# Substitutions in a minibinder against an ArnR1-like winged helix-turn-helix protein

The target is an ArnR1-like winged helix-turn-helix domain-containing protein.

Target sequence: MGDRREKLEIIKDILEAIRAKGGTIKPTHLLYKSNLSHDSMKRYVSELMEKGMVEEQEQKRSKKYIITDQGLKFLTQYQQIREFTDSFGF

Starting minibinder sequence: QSEEEMLAEYGIDLLSPEDVSNLRLMYSILEDEMANANADPNADADADADADADAGAVSPETRRLRRTVKPALSLAEELQERRRAAQ

This is the structural model for those sequences.
């Protein structure tokens, strides 16, 4: 199934999926929740880590992605901007 | 509704430094999406692509978000700089 979402929506969905799991998620679960190909998910997550919104934790051969405080605030601000834009019809 | 009135309702003067940093990140993501759409093989390379060229690559919603975020970021960065200077 092709991804019809644009980049900002995909990033929002990734961060929301991590937040919904309590702030930490397994990569295989994120792959399922994000509805992305494996390569695409890795690319977006890598960018999110570069931007400081996601961190990677590895323990005993187990890898997890962690949403940062910056990532959580990004989600809140995205919703505010989205609602503002929709309300005023820019 | 002027752009200044809309930005005042958003509360630009109330944004923390972290909020401004996130707004900057959001703008960079939107700019990346716009740049990728222009580099898309389906994008018209003739530069006759006016606003209608965007119909095939970037949604109207994304364009509206960019139009909101750009001036908001510019104002927020100015206010952030003034707060630092007062320290």
């Amino acid at each position: 199934m092709g991804d019809r979402r644009e980049k900002l929506e995909i990033i929002k969905d990734i961060l929301e999926a991590i937040r919904a799991k309590g702030g930490t998620i397994k990569p295989t679960h994120l792959l399922y929740k994000s509805n992305l190909s494996h390569d695409s998910m890795k690319r977006y997550v890598s960018e999110l880590m570069e931007k400081g919104m996601v961190e990677e934790q590895e323990q005993k051969r187990s890898k997890k992605y962690i949403i940062t405080d910056q990532g959580l605030k990004f989600l809140t601000q995205y919703q505010q901007i989205r609602e503002f834009t929709d309300s005023f019809g820019f | 509704q002027s752009e200044e009135e809309m930005l005042a309702e958003y509360g630009i003067d109330l944004l923390s430094p972290e909020d401004v940093s996130n707004l900057r990140l959001m703008y960079s993501i939107l700019e990346d999406e716009m740049a990728n759409a222009n580099a898309d093989p389906n994008a018209d390379a003739d530069a006759d692509a006016d606003a209608d060229a965007d119909a095939g690559a970037v949604s109207p919603e994304t364009r509206r978000l960019r139009r909101t975020v750009k001036p908001a970021l510019s104002l927020a960065e100015e206010l952030q700089e003034r707060r630092r200077a007062a320290q």

All structures and binding effects described here are computed estimates that would need to be confirmed by experiment.

## Round 1: R64E

Arg64, on the binder's third helix, rests against the target's C-terminal Phe90, and R64E reverses its charge. For this variant, predicted affinity falls relative to the starting sequence, which remains the parent. Glu64 loses the phenylalanine and only grazes target Thr85. A carboxylate is probably unwelcome in a region that also holds the target's Asp86.

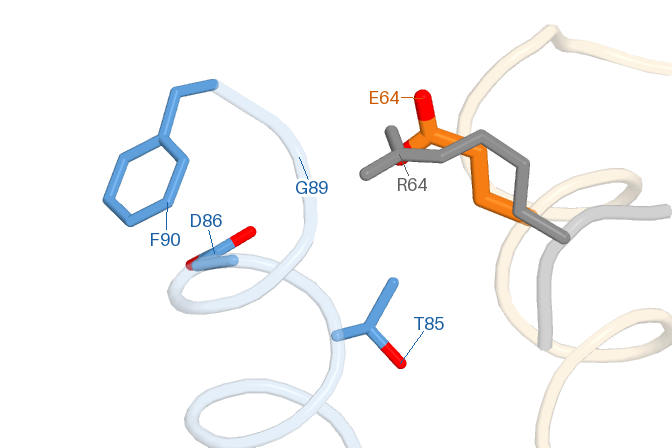
R64E beside target Thr85, Asp86 and Phe90, with the old side chain in gray, the new one in orange and target residues in blue. Dashes in these pictures mark polar contacts in a single prediction; a bond that most other predictions lack is treated as absent in the text.

## Round 2: L7F + N22I

Leu7, on the binder's first helix, just reaches target Phe84. Asn22, on the second, lies against target Phe74 and hydrogen-bonds to the backbone of Gln70. With both substitutions, the complex is predicted to be more stable, and this becomes the parent sequence.

Phe7 is as peripheral as the leucine was, while Ile22 settles among target Gln70, Lys73, Phe74 and Gln77. Trading a hydrogen bond for broader nonpolar packing is a plausible source of the gain, although neither substitution is tested alone.

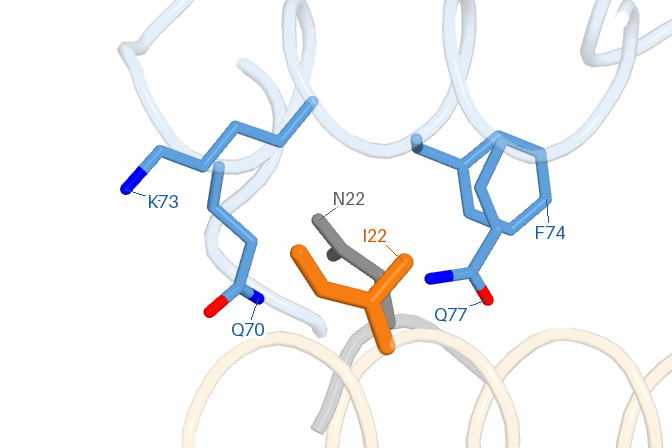
N22I with target Gln70, Lys73, Phe74 and Gln77.

## Round 3: E18V + R64M

Binder Glu18, on helix 2, forms a salt bridge with target Lys73. In the current parent, Arg64 pairs with target Asp86 and hydrogen-bonds to the backbone of Thr85. If E18V + R64M is made, binding is expected to be poorer, so the parent stays.

Val18 only skims target Gln77, and Met64 lies against target Thr85 and Phe90. Binder Tyr10 also loses its packing on the target. The likely lesson is that these nonpolar contacts do not repay the lost salt bridges.

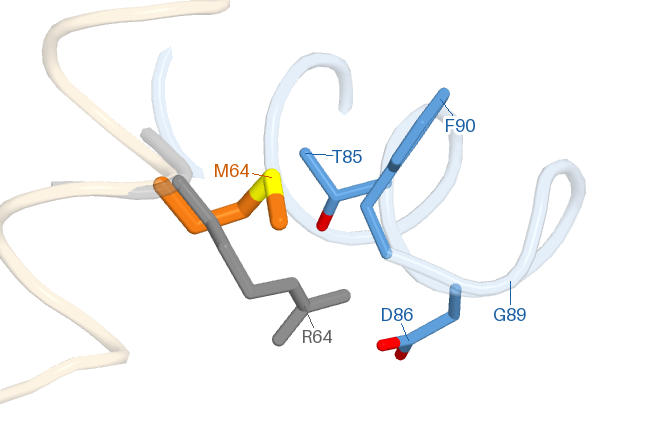
R64M with target Thr85, Asp86 and Phe90.

## Round 4: S28N + E61Y

Ser28, on binder helix 2, brushes target Lys51, and Glu61, on helix 3, makes a salt bridge with target Arg82. According to the prediction, the pair leaves the binder no better or worse at holding the target, and it is not kept.

Asn28 finds no lasting partner. Tyr61 packs against and hydrogen-bonds to target Arg82 and Asp86, which may roughly compensate for the ion pair.

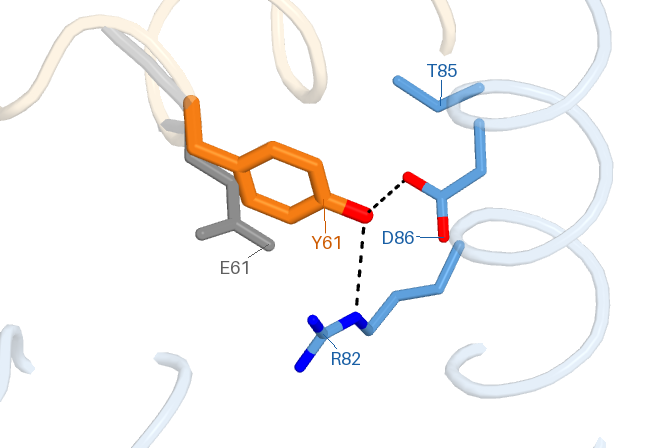
E61Y with target Arg82, Thr85 and Asp86.

## Round 5: A57M

Ala57 sits in the loop before binder helix 3, in marginal contact with target Glu6. For the A57M variant, computed affinity stays about level, and alanine is retained. Methionine makes the same glancing contact, so its extra length apparently finds nothing to bury against.

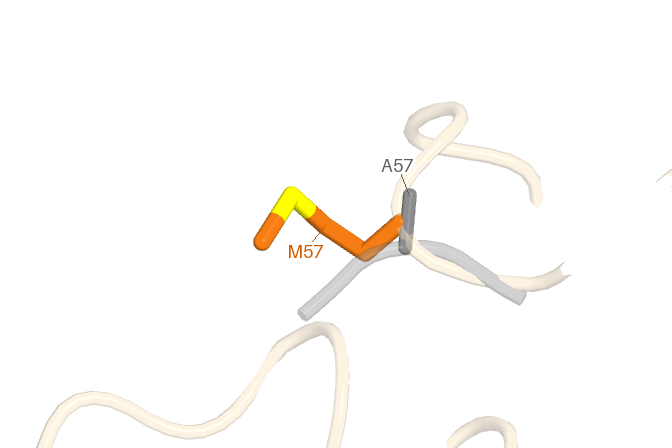
A57M, with no target residue near enough to draw.

## Round 6: E9F + E33Y

Glu9, on binder helix 1, grazes target Phe88. Glu33, on helix 2, lies against target Glu6 and Lys7 and hydrogen-bonds to the lysine's backbone. Assuming the binder acquires both aromatics, the modelled complex is less stable, and the parent is unchanged.

Phe9 does pack against target Phe88. Tyr33, however, keeps only the packing on target Lys7, and binder Ser59 loses a backbone hydrogen bond with target Glu6. This polar network may be worth more than relieving the repulsion between neighbouring glutamates.

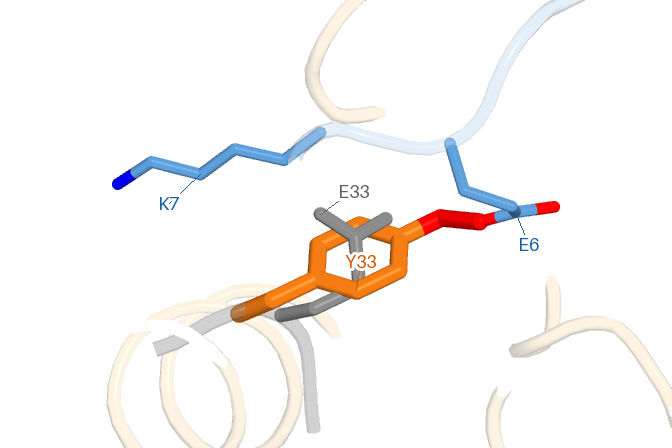
E33Y with target Glu6 and Lys7.

## Round 7: D32L + R64D

Asp32, on binder helix 2, pairs with target Lys7 while sitting near target Glu47, and Arg64 engages target Thr85 and Asp86. If both are replaced, predicted binding is poorer, and the variant is dropped.

Both salt bridges give way to glancing contacts, and binder Met26 comes off target Ile81. The result agrees with round 1 in disfavoring an acid at position 64, though the loss of Asp32 may contribute too.

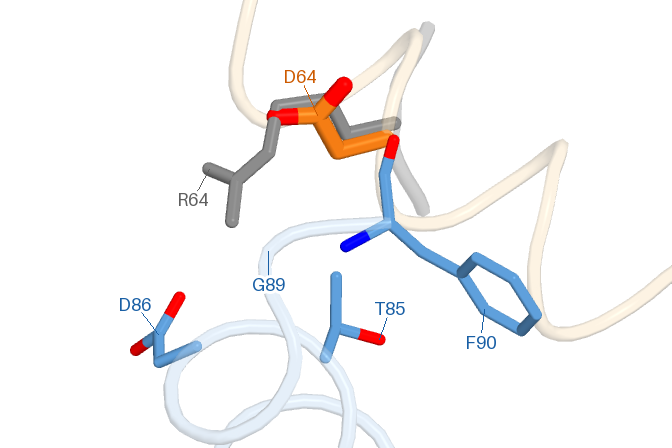
R64D with target Thr85, Asp86 and Phe90.

## Round 8: E33G + R64Q

These substitutions replace binder Glu33, bonded to the backbone of target Lys7, and binder Arg64, paired with target Asp86. The prediction is that they make the binder worse at holding the target, so neither is carried forward.

Gly33 scarcely reaches the lysine, and Gln64 rests on target Phe90 without an ion pair. Lost polar contacts could explain this, and glycine may also weaken the helix.

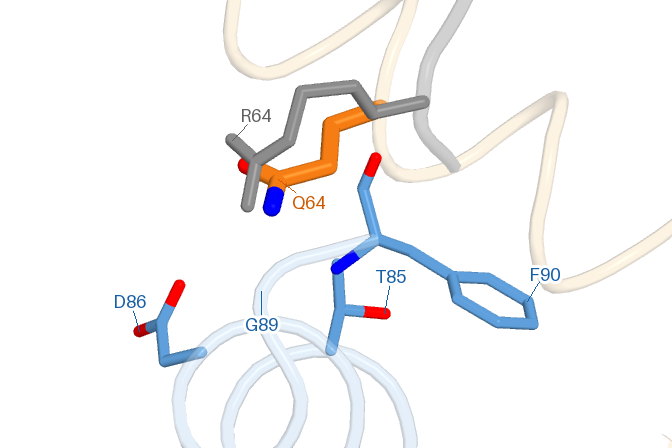
R64Q with target Thr85, Asp86 and Phe90.

## Round 9: E18V + L65Q

Binder Glu18 pairs with target Lys73, close to the like charge of Asp69, and Leu65, on binder helix 3, leans on target Arg82. For this variant, predicted affinity falls sharply, and the parent stands.

The binder can no longer be placed reliably on the target, so there are no new contacts to read. E18V accompanies a smaller loss in round 3, which casts suspicion on the polar glutamine at position 65 without isolating it.

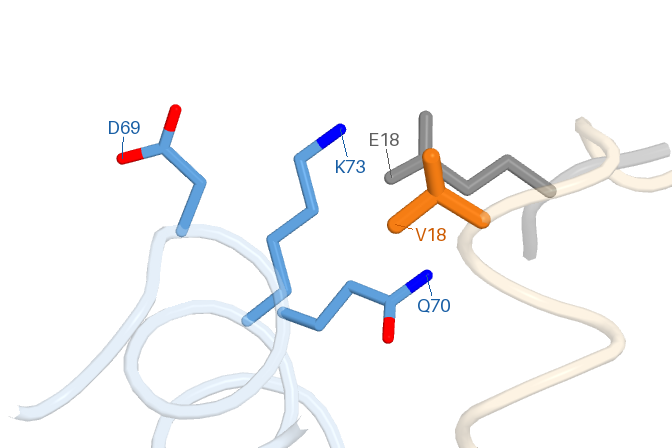
E18V with target Asp69, Gln70 and Lys73.

## Round 10: E81R

Glu81 lies near the end of binder helix 3 and has no persistent contact with the target. Once the binder acquires E81R, the complex is predicted to be much more stable, and this becomes the parent sequence.

Arg81 has no persistent target contact either. Elsewhere, binder Tyr10 leaves target Gln80 and Ile81 for Glu83 and Ser87, hydrogen-bonding to the serine. An indirect effect through the binder's charge or helix packing is possible, but the contacts at position 81 do not explain the gain.

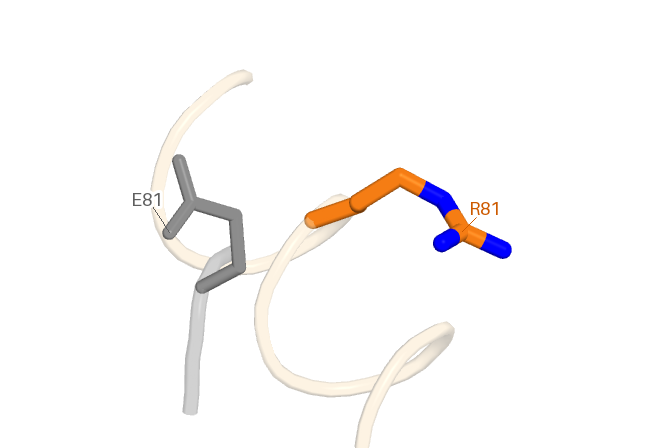
E81R, with no target residue within drawing range.

## Round 11: I22L + D32N

Binder Ile22 sits among target Gln70, Lys73, Phe74 and Gln77, and binder Asp32 pairs with target Lys7. If I22L + D32N is made, binding is expected to be far poorer, and the parent is retained.

No dependable bound arrangement emerges. Leucine moves a branch point and asparagine removes a charge, so the fit at position 22, the salt bridge at position 32, or both may be sensitive even to conservative changes.

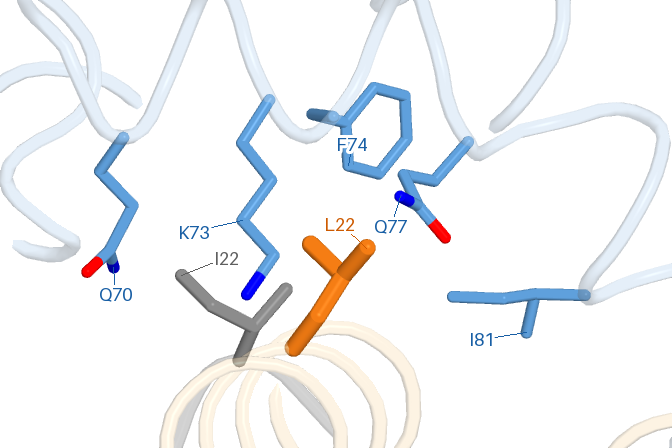
I22L with target Gln70, Lys73, Phe74 and Gln77.

## Round 12: L15S + N36R

Neither Leu15, in the loop after binder helix 1, nor Asn36, on helix 2, touches the target consistently. According to the prediction, the pair makes the binder better at holding the target, and both substitutions join the parent sequence.

Ser15 and Arg36 also lack lasting target contacts, although binder Leu25 now reaches target Phe74. A small repositioning of helix 2 could be involved, but there is no direct explanation and no way to divide the credit.

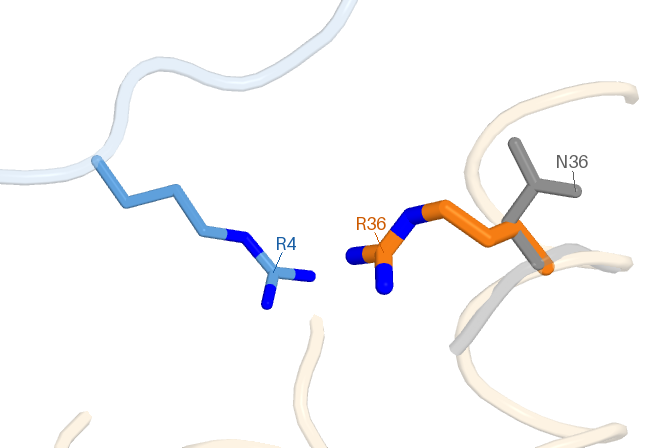
N36R with target Arg4.

## Round 13: D19V + L25I

On binder helix 2, Asp19 makes a backbone hydrogen bond to target Gln77, and Leu25 contacts target Lys51, Gln70 and Phe74. For the double variant, modelled affinity stays roughly level, so the parent is kept.

Val19 preserves the bond, as a main-chain interaction allows, and adds packing on the same glutamine. Binder Ile25 and Ile22 no longer meet target Gln70, however, and binder Leu23 loses target Gln77. These gains and losses seem to cancel.

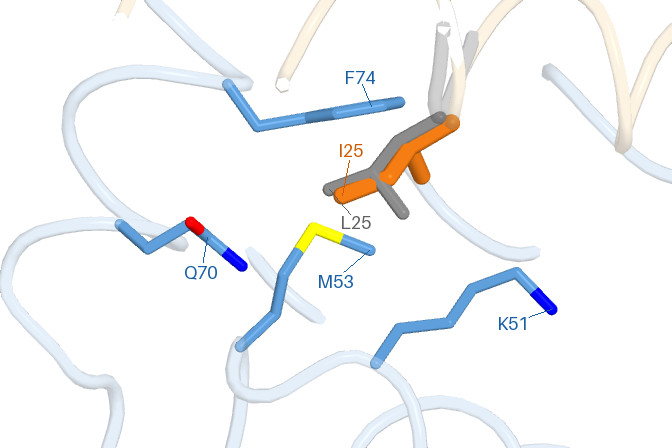
L25I with target Lys51, Met53, Gln70 and Phe74.

## Round 14: T68W

Thr68, on binder helix 3, fits against target Ile81 and Phe84 and hydrogen-bonds to Thr85. With tryptophan here, the computed complex is much less stable, and threonine stays.

Trp68 spreads over target Phe84, Thr85, Phe88 and Phe90 but gives up Ile81 and the hydrogen bond. Binder Leu23 and Leu65 also lose target Ile81 and Thr85, respectively. The indole probably wedges apart helices that a small side chain lets approach closely.

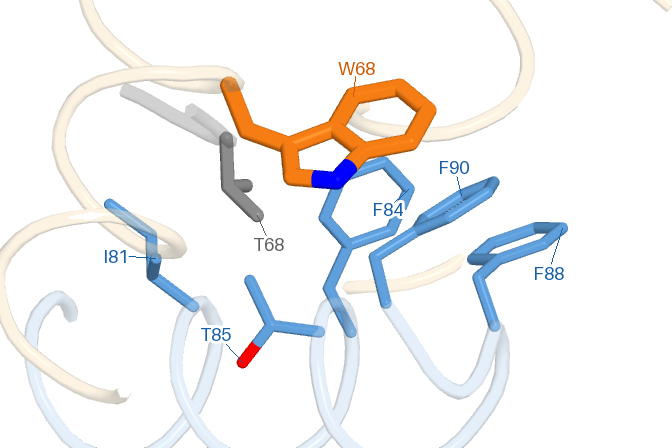
T68W with target Ile81, Phe84, Thr85, Phe88 and Phe90.

## Round 15: Y10T + L65M

Tyr10, on binder helix 1, covers target Glu83, Phe84, Ser87 and Phe88 and hydrogen-bonds to the serine. Binder Leu65 contacts target Arg82 and Thr85. If both substitutions are made, binding is predicted to be poorer, and they are set aside.

Thr10 retains target Phe84 and makes a backbone hydrogen bond to Gln80, while Met65 reaches target Leu8, Tyr78, Ile81 and Arg82. Binder Phe7 and Leu23 lose packing. The methionine's reach may not make up for the missing aromatic ring, though it could itself be disruptive.

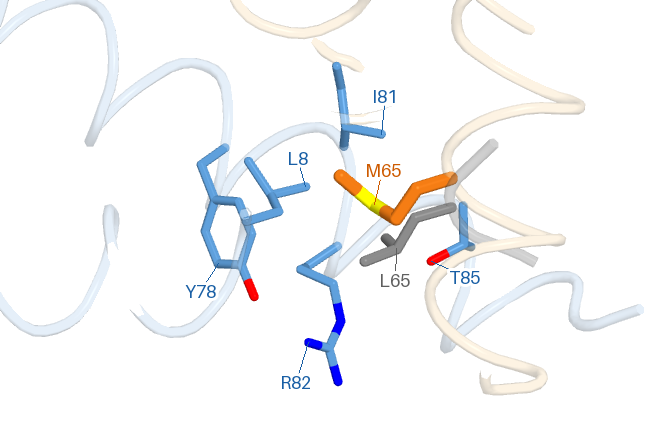
L65M with target Leu8, Tyr78, Ile81, Arg82 and Thr85.

## Round 16: L25I + R66Y

Binder Leu25 lies against target Lys51, Gln70 and Phe74, whereas Arg66, on binder helix 3, has no regular target partner. In the prediction, the substituted binder holds the target about as well as before, and the parent remains.

Ile25 adds target Met53, and Tyr66 stays out of the interface. Any benefit may be offset as binder Leu23 leaves target Ile81 and binder Arg67 loses its hydrogen bond to the backbone of target Phe90.

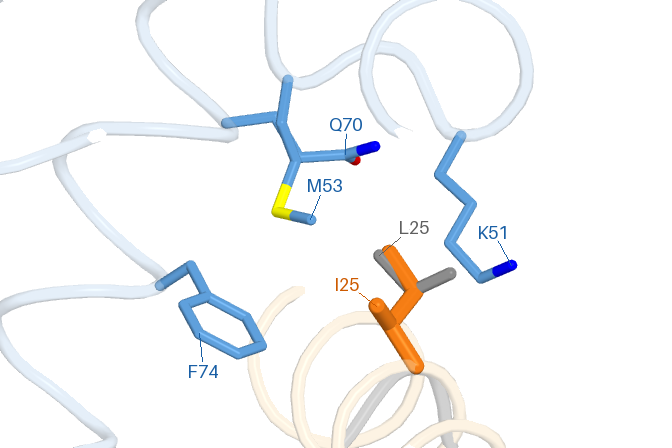
L25I among target Lys51, Met53, Gln70 and Phe74.

## Round 17: L25I + S28E

The same substitution beside target Phe74 now comes with one at binder Ser28, which only brushes target Lys51. For this variant, predicted affinity is about level with the parent, and neither change is adopted.

Ile25 contacts target Met53 and Phe74, and Glu28 forms a salt bridge with target Lys51, while binder Arg67 loses target Phe90. An ion pair at the rim, competing with water, may simply be worth little.

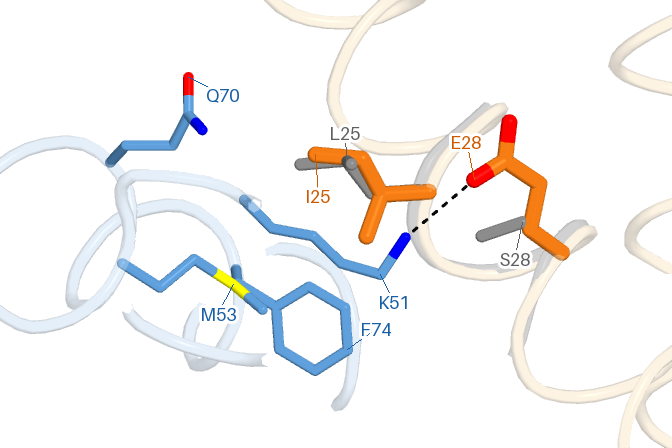
L25I + S28E with target Lys51, Met53, Gln70 and Phe74.

## Round 18: L25I + E33D

Along with Leu25 on its target Phe74 patch, this round changes binder Glu33, which lies against target Glu6 and bonds to the Lys7 backbone. Assuming both substitutions, the complex is expected to be about as stable as before, so the parent stays.

Ile25 keeps target Lys51 and Phe74. Asp33 bonds to the backbones of target Lys7 and Leu8, though binder Met26 loses that leucine. Unlike tyrosine or glycine, the shorter acid preserves the backbone interaction, which may be why it is tolerated.

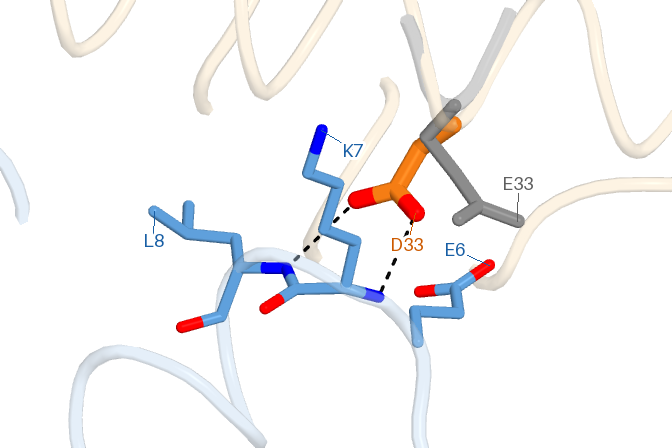
E33D with target Glu6, Lys7 and Leu8.

## Round 19: L23Y + L30Y

On binder helix 2, Leu23 packs against target Gln77 and Ile81, with a backbone hydrogen bond to the glutamine, and Leu30 meets target Leu8. According to the prediction, the tyrosines make the binder far worse at holding the target, and they are discarded.

Tyr23 keeps the packing but loses the bond, and Tyr30 has no lasting target contact. Between them, binder Met26 loses target Leu8 and Ile81. The larger, more polar rings probably disturb this close-fitting hydrophobic face.

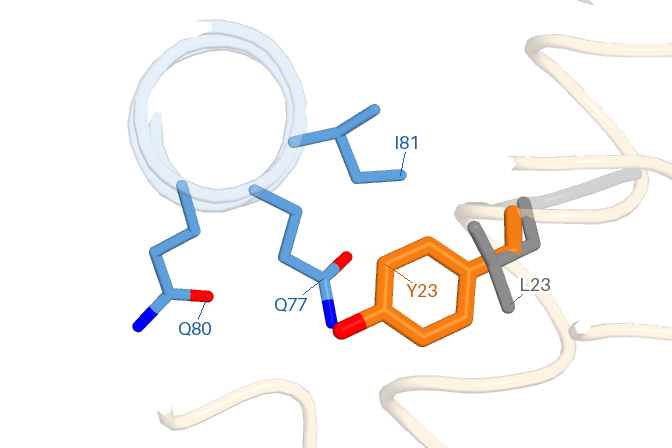
L23Y with target Gln77, Gln80 and Ile81.

## The resulting design and what the predictions favor

The best design carries L7F + L15S + N22I + N36R + E81R. It is predicted to bind far better than the starting minibinder, with a confidently modelled interface.

Final sequence: QSEEEMFAEYGIDLSSPEDVSILRLMYSILEDEMARANADPNADADADADADADAGAVSPETRRLRRTVKPALSLAEELQRRRRAAQ

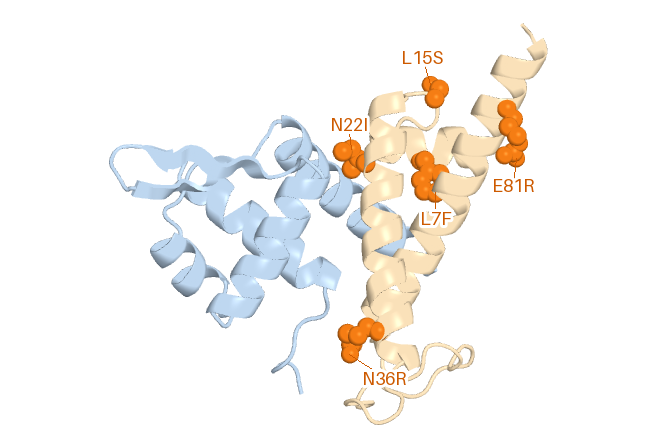
The whole final complex, with the target in pale blue, the binder in pale orange and the side chains that differ from the start as orange spheres.

The predictions favor a nonpolar stripe along binder helix 2, formed by Ile22, Leu23, Leu25, Met26, Ile29 and Leu30, against target Leu8, Ile11, Phe74, Tyr78 and Ile81. Met26 and Ile29 look central from their contacts, though neither is varied, and position 25 accepts leucine or isoleucine. Around target Phe84, the favored arrangement has Met6, Phe7 and an aromatic Tyr10 from binder helix 1, with Leu65 and a small, hydrogen-bonding Thr68 from helix 3.

At the edges, the models favor binder acids at positions 18 and 32 facing target Lys73 and Lys7, either acid at 33 for the target backbone, and arginine at 64. Every variant replacing that arginine fares worse, although its partners vary between models and it ends up against target Phe90. Binder Arg81, and Ser15 together with Arg36, are also favored, for reasons the contacts leave open.

The predictions argue most directly against tryptophan at binder position 68 and an acid at 64. On the evidence of paired substitutions, they also discourage tyrosines at 23 and 30, glutamine at 65, leucine at 22 combined with a neutral residue at 32, and removing the acids at 18 and 33.